Antibody Fv design against a Tsukamurella DUF7264 domain

The site on this DUF7264 domain-containing protein from Tsukamurella posed a mixed chemical problem. Its strands displayed aromatic and aliphatic side chains among charged ones, with an acidic loop nearby, so an antibody had to cover greasy surface while satisfying polar groups. Nothing was measured in the lab: all structures and outcomes were computed.

Target: MSSPLGGGATLLTHRPVKAVIEVYPGQDMEFFLEVPAGGDPWPAGTSAELRFYASAADDAAVLATVMLEVPATGEHIYGRMESADLANLPDRAVFAVYASLPTAPTTDYLIVTGVTKPGKRG

Starting Fv: VH: QVQLVESGGGVVQPGRSLRLSCAASGFTFSVYWMHWVRQAPGKGLEWVAVIIWVFDGKSYIESVKGRFTISRDNSKNTLYLQMNSLRVEDTAVYYCALNRNKIFPSMSNWGQGTLVTVSS VL: DVVMTQSPLSLAVTLGQPASISCRSTQSLELFEGVTALNWFQQRPGQSPRRLIYKVSDRSSGVPDRFSGSESGTDFTLKISRVEAEDVGLYYCMQGVTLLPTFGQGTKVEIK

Predicted structure:
Amino acid sequence: MSSPLGGGATLLTHRPVKAVIEVYPGQDMEFFLEVPAGGDPWPAGTSAELRFYASAADDAAVLATVMLEVPATGEHIYGRMESADLANLPDRAVFAVYASLPTAPTTDYLIVTGVTKPGKRG
Amino acid sequence: QVQLVESGGGVVQPGRSLRLSCAASGFTFSVYWMHWVRQAPGKGLEWVAVIIWVFDGKSYIESVKGRFTISRDNSKNTLYLQMNSLRVEDTAVYYCALNRNKIFPSMSNWGQGTLVTVSS
Amino acid sequence: DVVMTQSPLSLAVTLGQPASISCRSTQSLELFEGVTALNWFQQRPGQSPRRLIYKVSDRSSGVPDRFSGSESGTDFTLKISRVEAEDVGLYYCMQGVTLLPTFGQGTKVEIK
């Protein structure tokens, strides 16, 4: 799935895209969600955040929060997690990516949901 | 031990405004999503709006966009619904609801409701 | 929009007998593997709603185990294994796969 998170207009639907984050011991991770050519960029002033949860149950603990970068051009959403932070996540931690558009009042989308999995060896 | 108490309902003419309040206790207010859900007399449930704790982001049903505003005051543990340009079809009992799930909409706890009647 | 369609809309049940309420979605409610955002609510006469079940089959605190939920594709079922007098009321399914949740039309459960 070489660009499963593409298309600004697609990501502005009310339905999140399913994803998996593979975690490799000792490696940093870059999260990069690119708007494909011809797609609508994120509006200037858009905020985005990646959150990790212990599970999908009520009151699940928030394990980590990553503020994502959205440049003024709106061409991508970017974030980085260091290996030390990734090492603290359990297998199959739940994650979600939220985007907040700068309308009055703001318009929020749950744009990506998924689980972490250990990266494959070999 | 979760308590949600709505207030501010009443009888108003079309085109007027009302502000509903929901006083909350028994949980950490600022870290949960909160909803408004309404029920017209003799009808089913209709979701109206949510405020999520991430960015204080908001979502509304289409029929109320531009007229209703969900907001909250974390220092007072109070959720609000500002309803402007009210229409007869907005007549309903309005419920405040807590969403203990942090990932998706799921109204885990509900208040008792407050009646809004919009009539000439 | 995700449309939730309940059947039956009205159900008369003998005390102590099982009851089954169906809900169909126009779209998948799966957020990701193992997590499907389908909720069931109960509204007793004259009362506000309460959540019975979320994630298809997870009972809310204080909900008796005679209530259970299941899925098959986009079809969802709420079962009451032995209906009691306090189970009279309206039952609603609701999808939470988006930040625009929608309810089914409701099913009225009555005692014969």

H: and L: mark the antibody's heavy and light chains, each numbered sequentially, and target residues have no prefix. Each mutant was made from, and compared with, the best design so far, called the working design.

1. H:Arg100Lys changed a CDR-H3 residue that lay against Asp58 and Asp59, forming a salt bridge and a backbone hydrogen bond with the latter. Predicted affinity held steady, and arginine stayed. Lysine reproduced these contacts, suggesting that either cation suited the acidic loop.

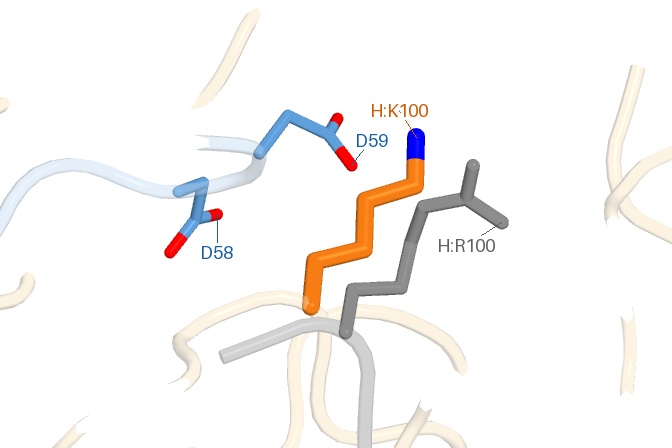
H:Arg100Lys beside Asp58 and Asp59, with the old side chain gray, the new one orange and target residues blue. These views use one predicted model apiece and draw its polar contacts as dashes; the text goes by what most predictions agree on, which may be fewer bonds.

2. L:Ser28Thr altered a CDR-L1 residue with a backbone hydrogen bond to Arg15. The mutant ranked about level and was not kept. Threonine only grazed Arg15, so that bond probably mattered little.

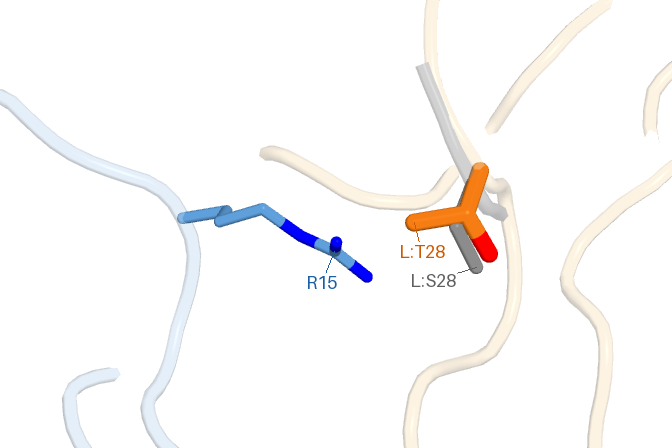
L:Ser28Thr near Arg15.

3. H:Asn101Ile + H:Ile103Pro + L:Glu33Met replaced a hydrogen-bond partner of the Ala56 backbone, a side chain against Tyr53, Ala56 and Val94, and a salt-bridge partner of Arg92 and Lys117, respectively. The mutant came out far behind in the prediction and was dropped. H:Ile101 merely brushed the acidic loop, H:Pro103 lost Ala56, and L:Met33 had no lasting contact. H:Lys102 also lost its backbone bond to Tyr98. Proline may have distorted CDR-H3, but no single change could be blamed.

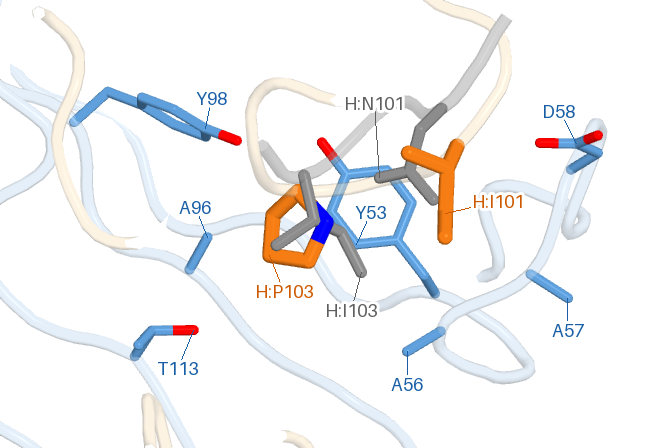
H:Asn101Ile + H:Ile103Pro with Tyr53, Ala56, Ala57, Asp58 and Tyr98.

4. H:Lys102Trp changed a CDR-H3 residue that rested on Tyr53 and bonded to Tyr98 through its backbone. Predicted affinity rose, and this became the working design. Tryptophan kept both contacts, reached Asp59, Ala60 and Val62, and hydrogen-bonded to the Ala60 backbone. Its broad ring probably covered surface that lysine had left open.

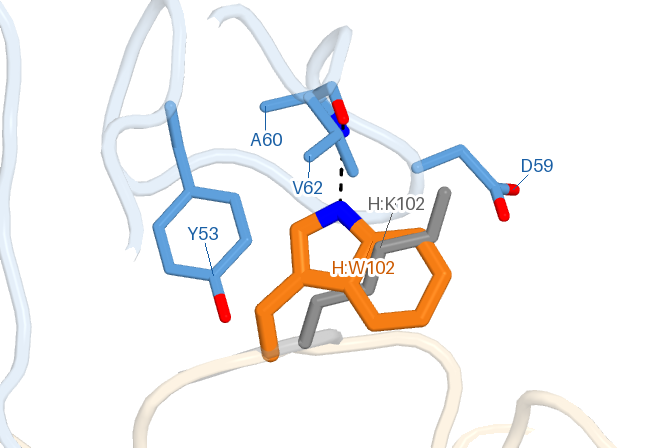
H:Lys102Trp among Tyr53, Asp59, Ala60 and Val62.

5. H:Trp102Gln exchanged that ring, spread from Tyr53 to Val62, for an amide. The mutant ranked lower, so tryptophan remained. Glutamine retained only the Tyr53 and Tyr98 contacts, much like the original lysine, supporting the idea that the extra coverage had helped.

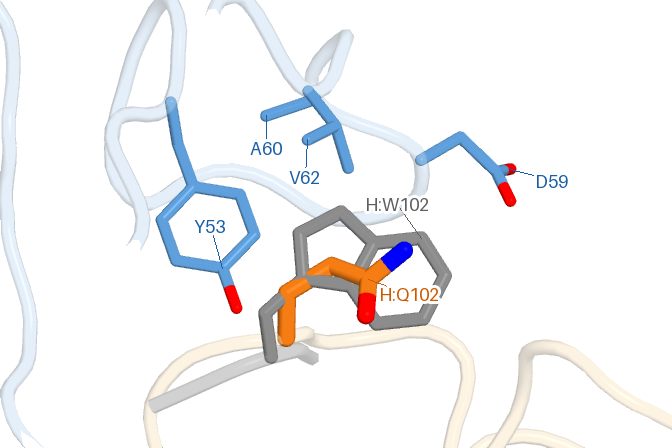
H:Trp102Gln among Tyr53, Asp59, Ala60 and Val62.

6. H:Arg100Gly + L:Glu33Lys + L:Tyr54Phe altered the partner of Asp59, the partner of Arg92 and Lys117, and a framework tyrosine that touched Ala57 and hydrogen-bonded to the Asp58 backbone. By the model, the mutant was far less likely to bind, and it was discarded. It could not be placed reliably, leaving its contacts unknown. Losing a cation and a hydroxyl at the acidic loop, while reversing a charge near basic residues, plausibly cost too much polar pairing.

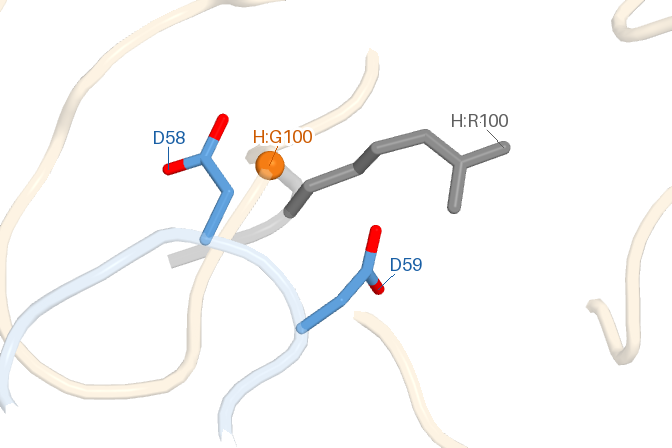
H:Arg100Gly, laid onto the working design's pose, beside Asp58 and Asp59.

7. H:Trp53His changed a CDR-H2 ring lying on Glu49 and Arg51. The prediction hardly moved, and tryptophan was retained. Histidine hydrogen-bonded to Arg51 and touched Tyr98, while H:Val54 and H:Phe55 picked up Glu49, perhaps compensating for the smaller ring.

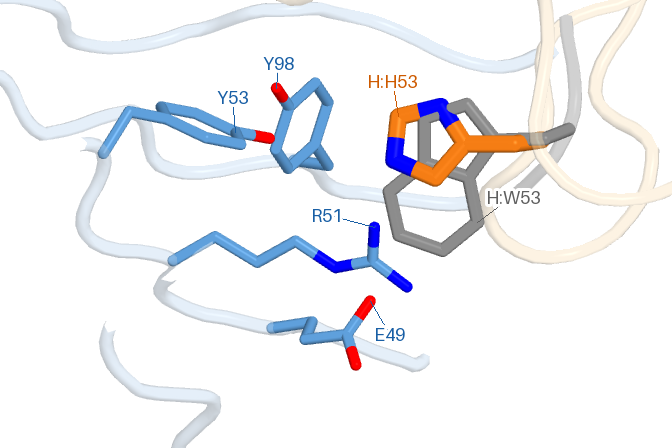
H:Trp53His with Glu49, Arg51, Tyr53 and Tyr98.

8. H:Trp102Lys + H:Ile103Met + L:Leu100Gln replaced the ring spanning Tyr53 to Val62, its neighbor against Tyr53, Ala56 and Val94, and a CDR-L3 leucine on His14. The combination was predicted to boost binding, and all three changes were carried forward. Methionine lay across Tyr53, Val94, Ala96 and Thr113 and took over the backbone bond to Tyr98. H:Lys102 touched Tyr53 and Val62 and made a backbone bond to Tyr53, whereas L:Gln100 had no stable partner. Elsewhere, H:Trp33 met Tyr98 and H:Lys58 paired with Asp108, backbone to backbone. CDR-H3 seemed to have reseated on the strands, though this mutant alone could not apportion credit.

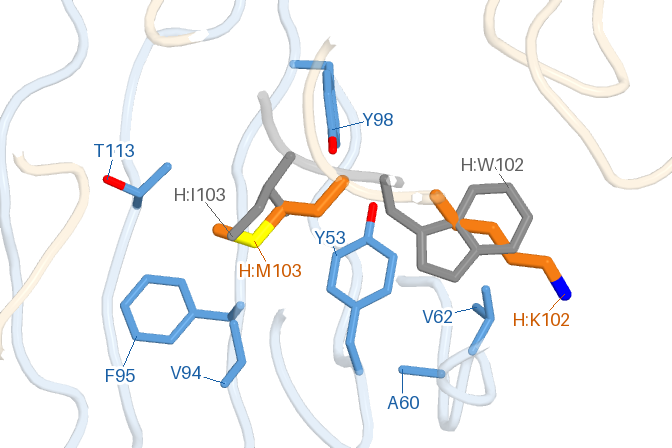
H:Trp102Lys + H:Ile103Met with Tyr53, Ala60, Val62, Val94, Tyr98 and Thr113.

9. L:Val35Gly + L:Thr98Ala + L:Leu99Phe changed residues that, in turn, touched Ala56, skimmed His14 and Arg15, and sat against Asp108, Tyr109 and Leu110. Predicted affinity fell sharply, and the set was rejected. The model found no dependable arrangement for the complex. Glycine may have loosened CDR-L1, or phenylalanine may have crowded the leucine's site.

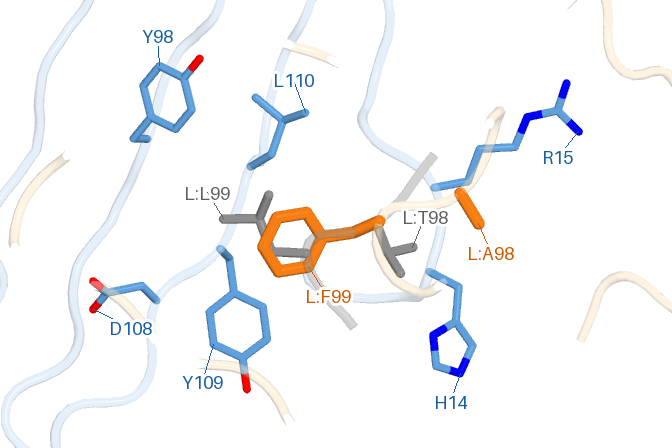
L:Thr98Ala + L:Leu99Phe with His14, Arg15, Asp108, Tyr109 and Leu110.

10. H:Ser106Thr added a methyl group to a CDR-H3 residue in marginal contact with Asp58. The mutant came out ahead in the prediction and became the working design. Threonine was just as peripheral, and H:Lys102 stopped resting against Tyr53, so the contacts did not explain the gain. The branched side chain might have steadied the loop.

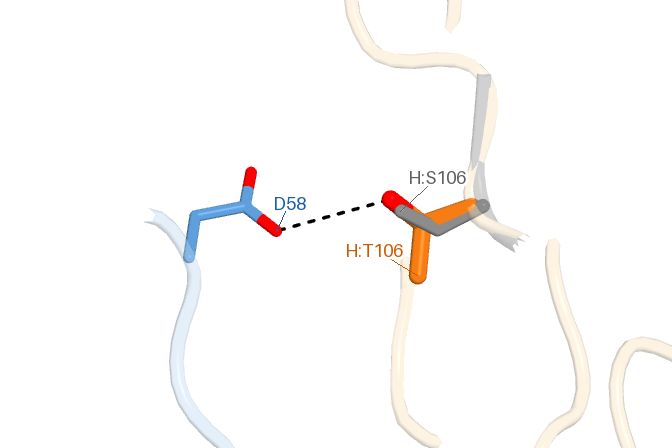
H:Ser106Thr near Asp58.

11. H:Trp53His was applied again, with the tryptophan now covering Tyr98 as well as Glu49 and Arg51. The change was predicted to diminish binding and was not adopted. Histidine touched Tyr98 and hydrogen-bonded to the target's Tyr53, but H:Trp33 lost Tyr98, and both H:Ile52 and H:Lys58 lost Asp108. The different result from mutant 7 may reflect disturbance of contacts gained since then.

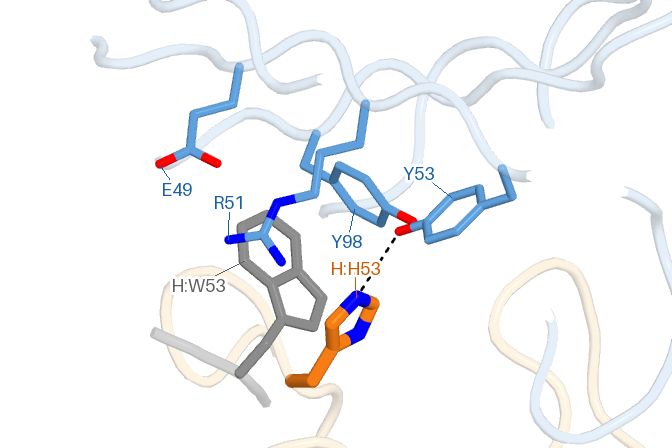
H:Trp53His with Glu49, Arg51, Tyr53 and Tyr98.

12. H:Ile52Asn + L:Val97Ala + L:Thr98His changed an isoleucine against Asp108, a valine against Arg15 and Pro16, and the threonine skimming His14 and Arg15. The mutant ranked lower and was set aside. Asparagine hydrogen-bonded to Asp108 and histidine met Arg15, but alanine scarcely reached Pro16. H:Lys58 lost its backbone bond to Asp108, and H:Trp53 lost Glu49 and Tyr98. The new contacts apparently failed to offset these losses.

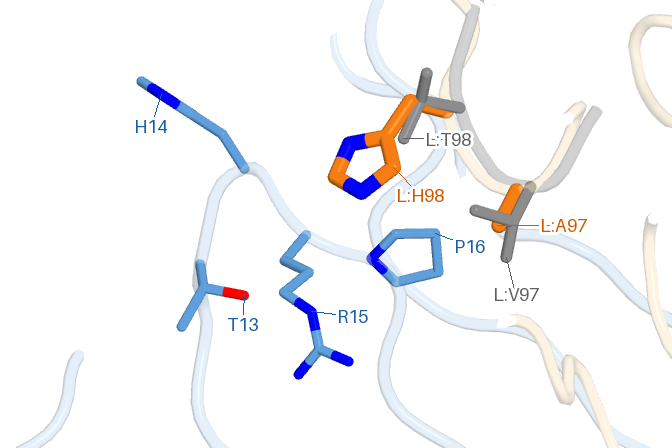
L:Val97Ala + L:Thr98His beside Thr13, His14, Arg15 and Pro16.

13. L:Lys55Ile replaced a CDR-L2 residue resting on Ala56. By the model, binding was about equally likely, and lysine stayed. Isoleucine made no persistent contact, implying that this position contributed little.

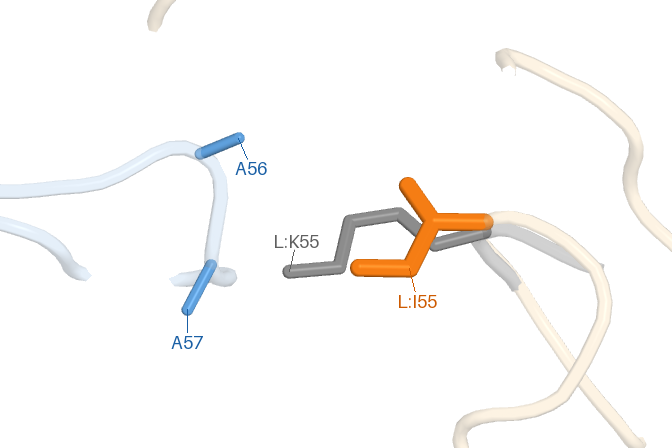
L:Lys55Ile near Ala56 and Ala57.

14. H:Met103Ile restored the original residue where methionine spanned Tyr53, Val94, Ala96 and Thr113. Predicted affinity fell steeply, so methionine was kept. Isoleucine preserved the Tyr98 backbone bond but lay only against Tyr53 and Ala56, and H:Lys102 lost Val62. This single change showed methionine's value in this background, probably because its long, unbranched chain reached farther across the strands.

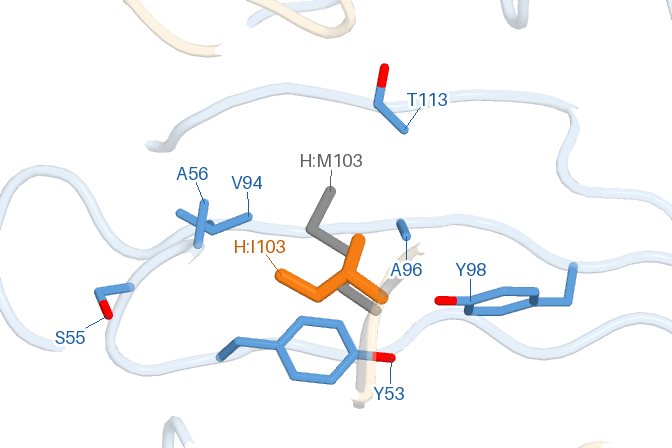
H:Met103Ile among Tyr53, Ala56, Val94, Ala96, Tyr98 and Thr113.

15. L:Leu99Lys put a charge where leucine met Asp108, Tyr109 and Leu110. The mutant ranked far lower and was abandoned. Lysine kept Tyr109 and hydrogen-bonded to the backbones of Thr13 and His14, but left Asp108 and Leu110, and several heavy-chain contacts lapsed. Together with mutant 9, this suggested a site suited to a medium-sized aliphatic side chain.

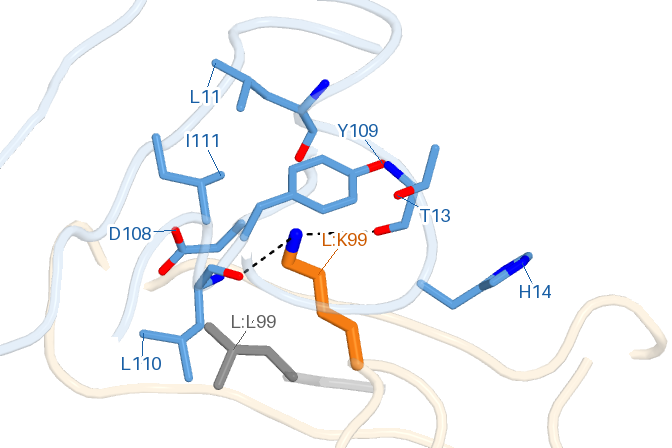
L:Leu99Lys with Thr13, His14, Asp108, Tyr109 and Leu110.

16. H:Trp53Asn + H:Lys58Thr + L:Val97Leu changed the ring over Glu49, Arg51 and Tyr98, the backbone partner of Asp108, and the valine on Arg15 and Pro16. The mutant came out roughly even in the prediction and was not carried forward. Asparagine hydrogen-bonded to Arg51, threonine kept the Asp108 pairing and bonded to the Thr106 backbone, and leucine preserved valine's contacts. H:Val54 picked up Glu49 and Tyr98. The large ring therefore seemed replaceable, perhaps provided the Asp108 pairing survived.

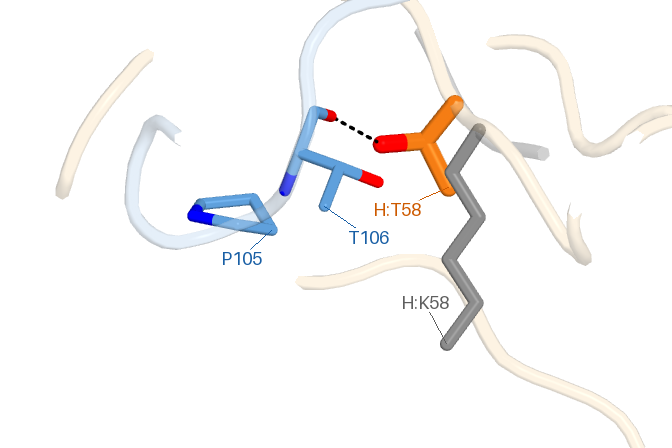
H:Lys58Thr beside Pro105 and Thr106.

The best design overall was mutant 10, which differed from the start by H:Ile103Met + H:Ser106Thr + L:Leu100Gln. It ranked far higher than the starting Fv, with a confidently predicted interface.

Final Fv: VH: QVQLVESGGGVVQPGRSLRLSCAASGFTFSVYWMHWVRQAPGKGLEWVAVIIWVFDGKSYIESVKGRFTISRDNSKNTLYLQMNSLRVEDTAVYYCALNRNKMFPTMSNWGQGTLVTVSS VL: DVVMTQSPLSLAVTLGQPASISCRSTQSLELFEGVTALNWFQQRPGQSPRRLIYKVSDRSSGVPDRFSGSESGTDFTLKISRVEAEDVGLYYCMQGVTLQPTFGQGTKVEIK

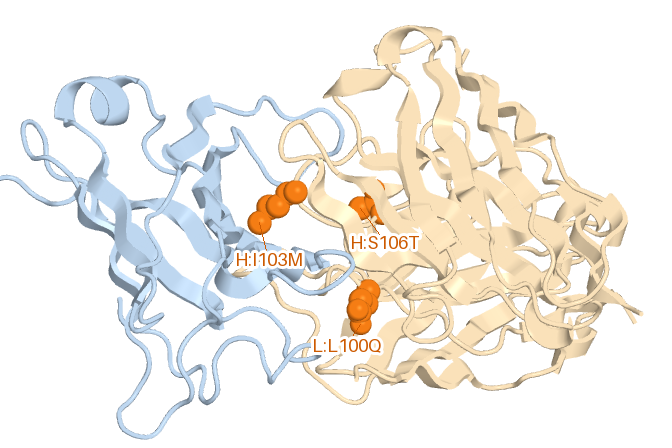
The final complex, with the target pale blue, the antibody pale orange and side chains that differ from the start as orange spheres.

The predictions favored nonpolar coverage of the strands, with polar partners around it. The clearest preferences were flexible methionine at H:103, across Tyr53, Val94, Ala96 and Thr113, and leucine at L:99, against Tyr109 and Leu110. L:Phe32 covered Val94 and Thr113 to Val115 but was never varied. At the acidic loop, either arginine or lysine served at H:100, alongside hydrogen bonds from H:Asn101 and L:Tyr54 and a salt bridge from L:Arg51. Threonine was preferred to serine at H:106. Tryptophan helped at H:102 beside H:Ile103, but was never tested beside methionine.

The predictions argued against isoleucine at H:103, lysine at L:99 and changes that disturbed the backbone pairing of H:58 with Asp108. Stripping polar partners from the acidic loop was also disfavored, though only tested in combinations. Extra hydrogen bonds generally did not compensate for lost packing in the model.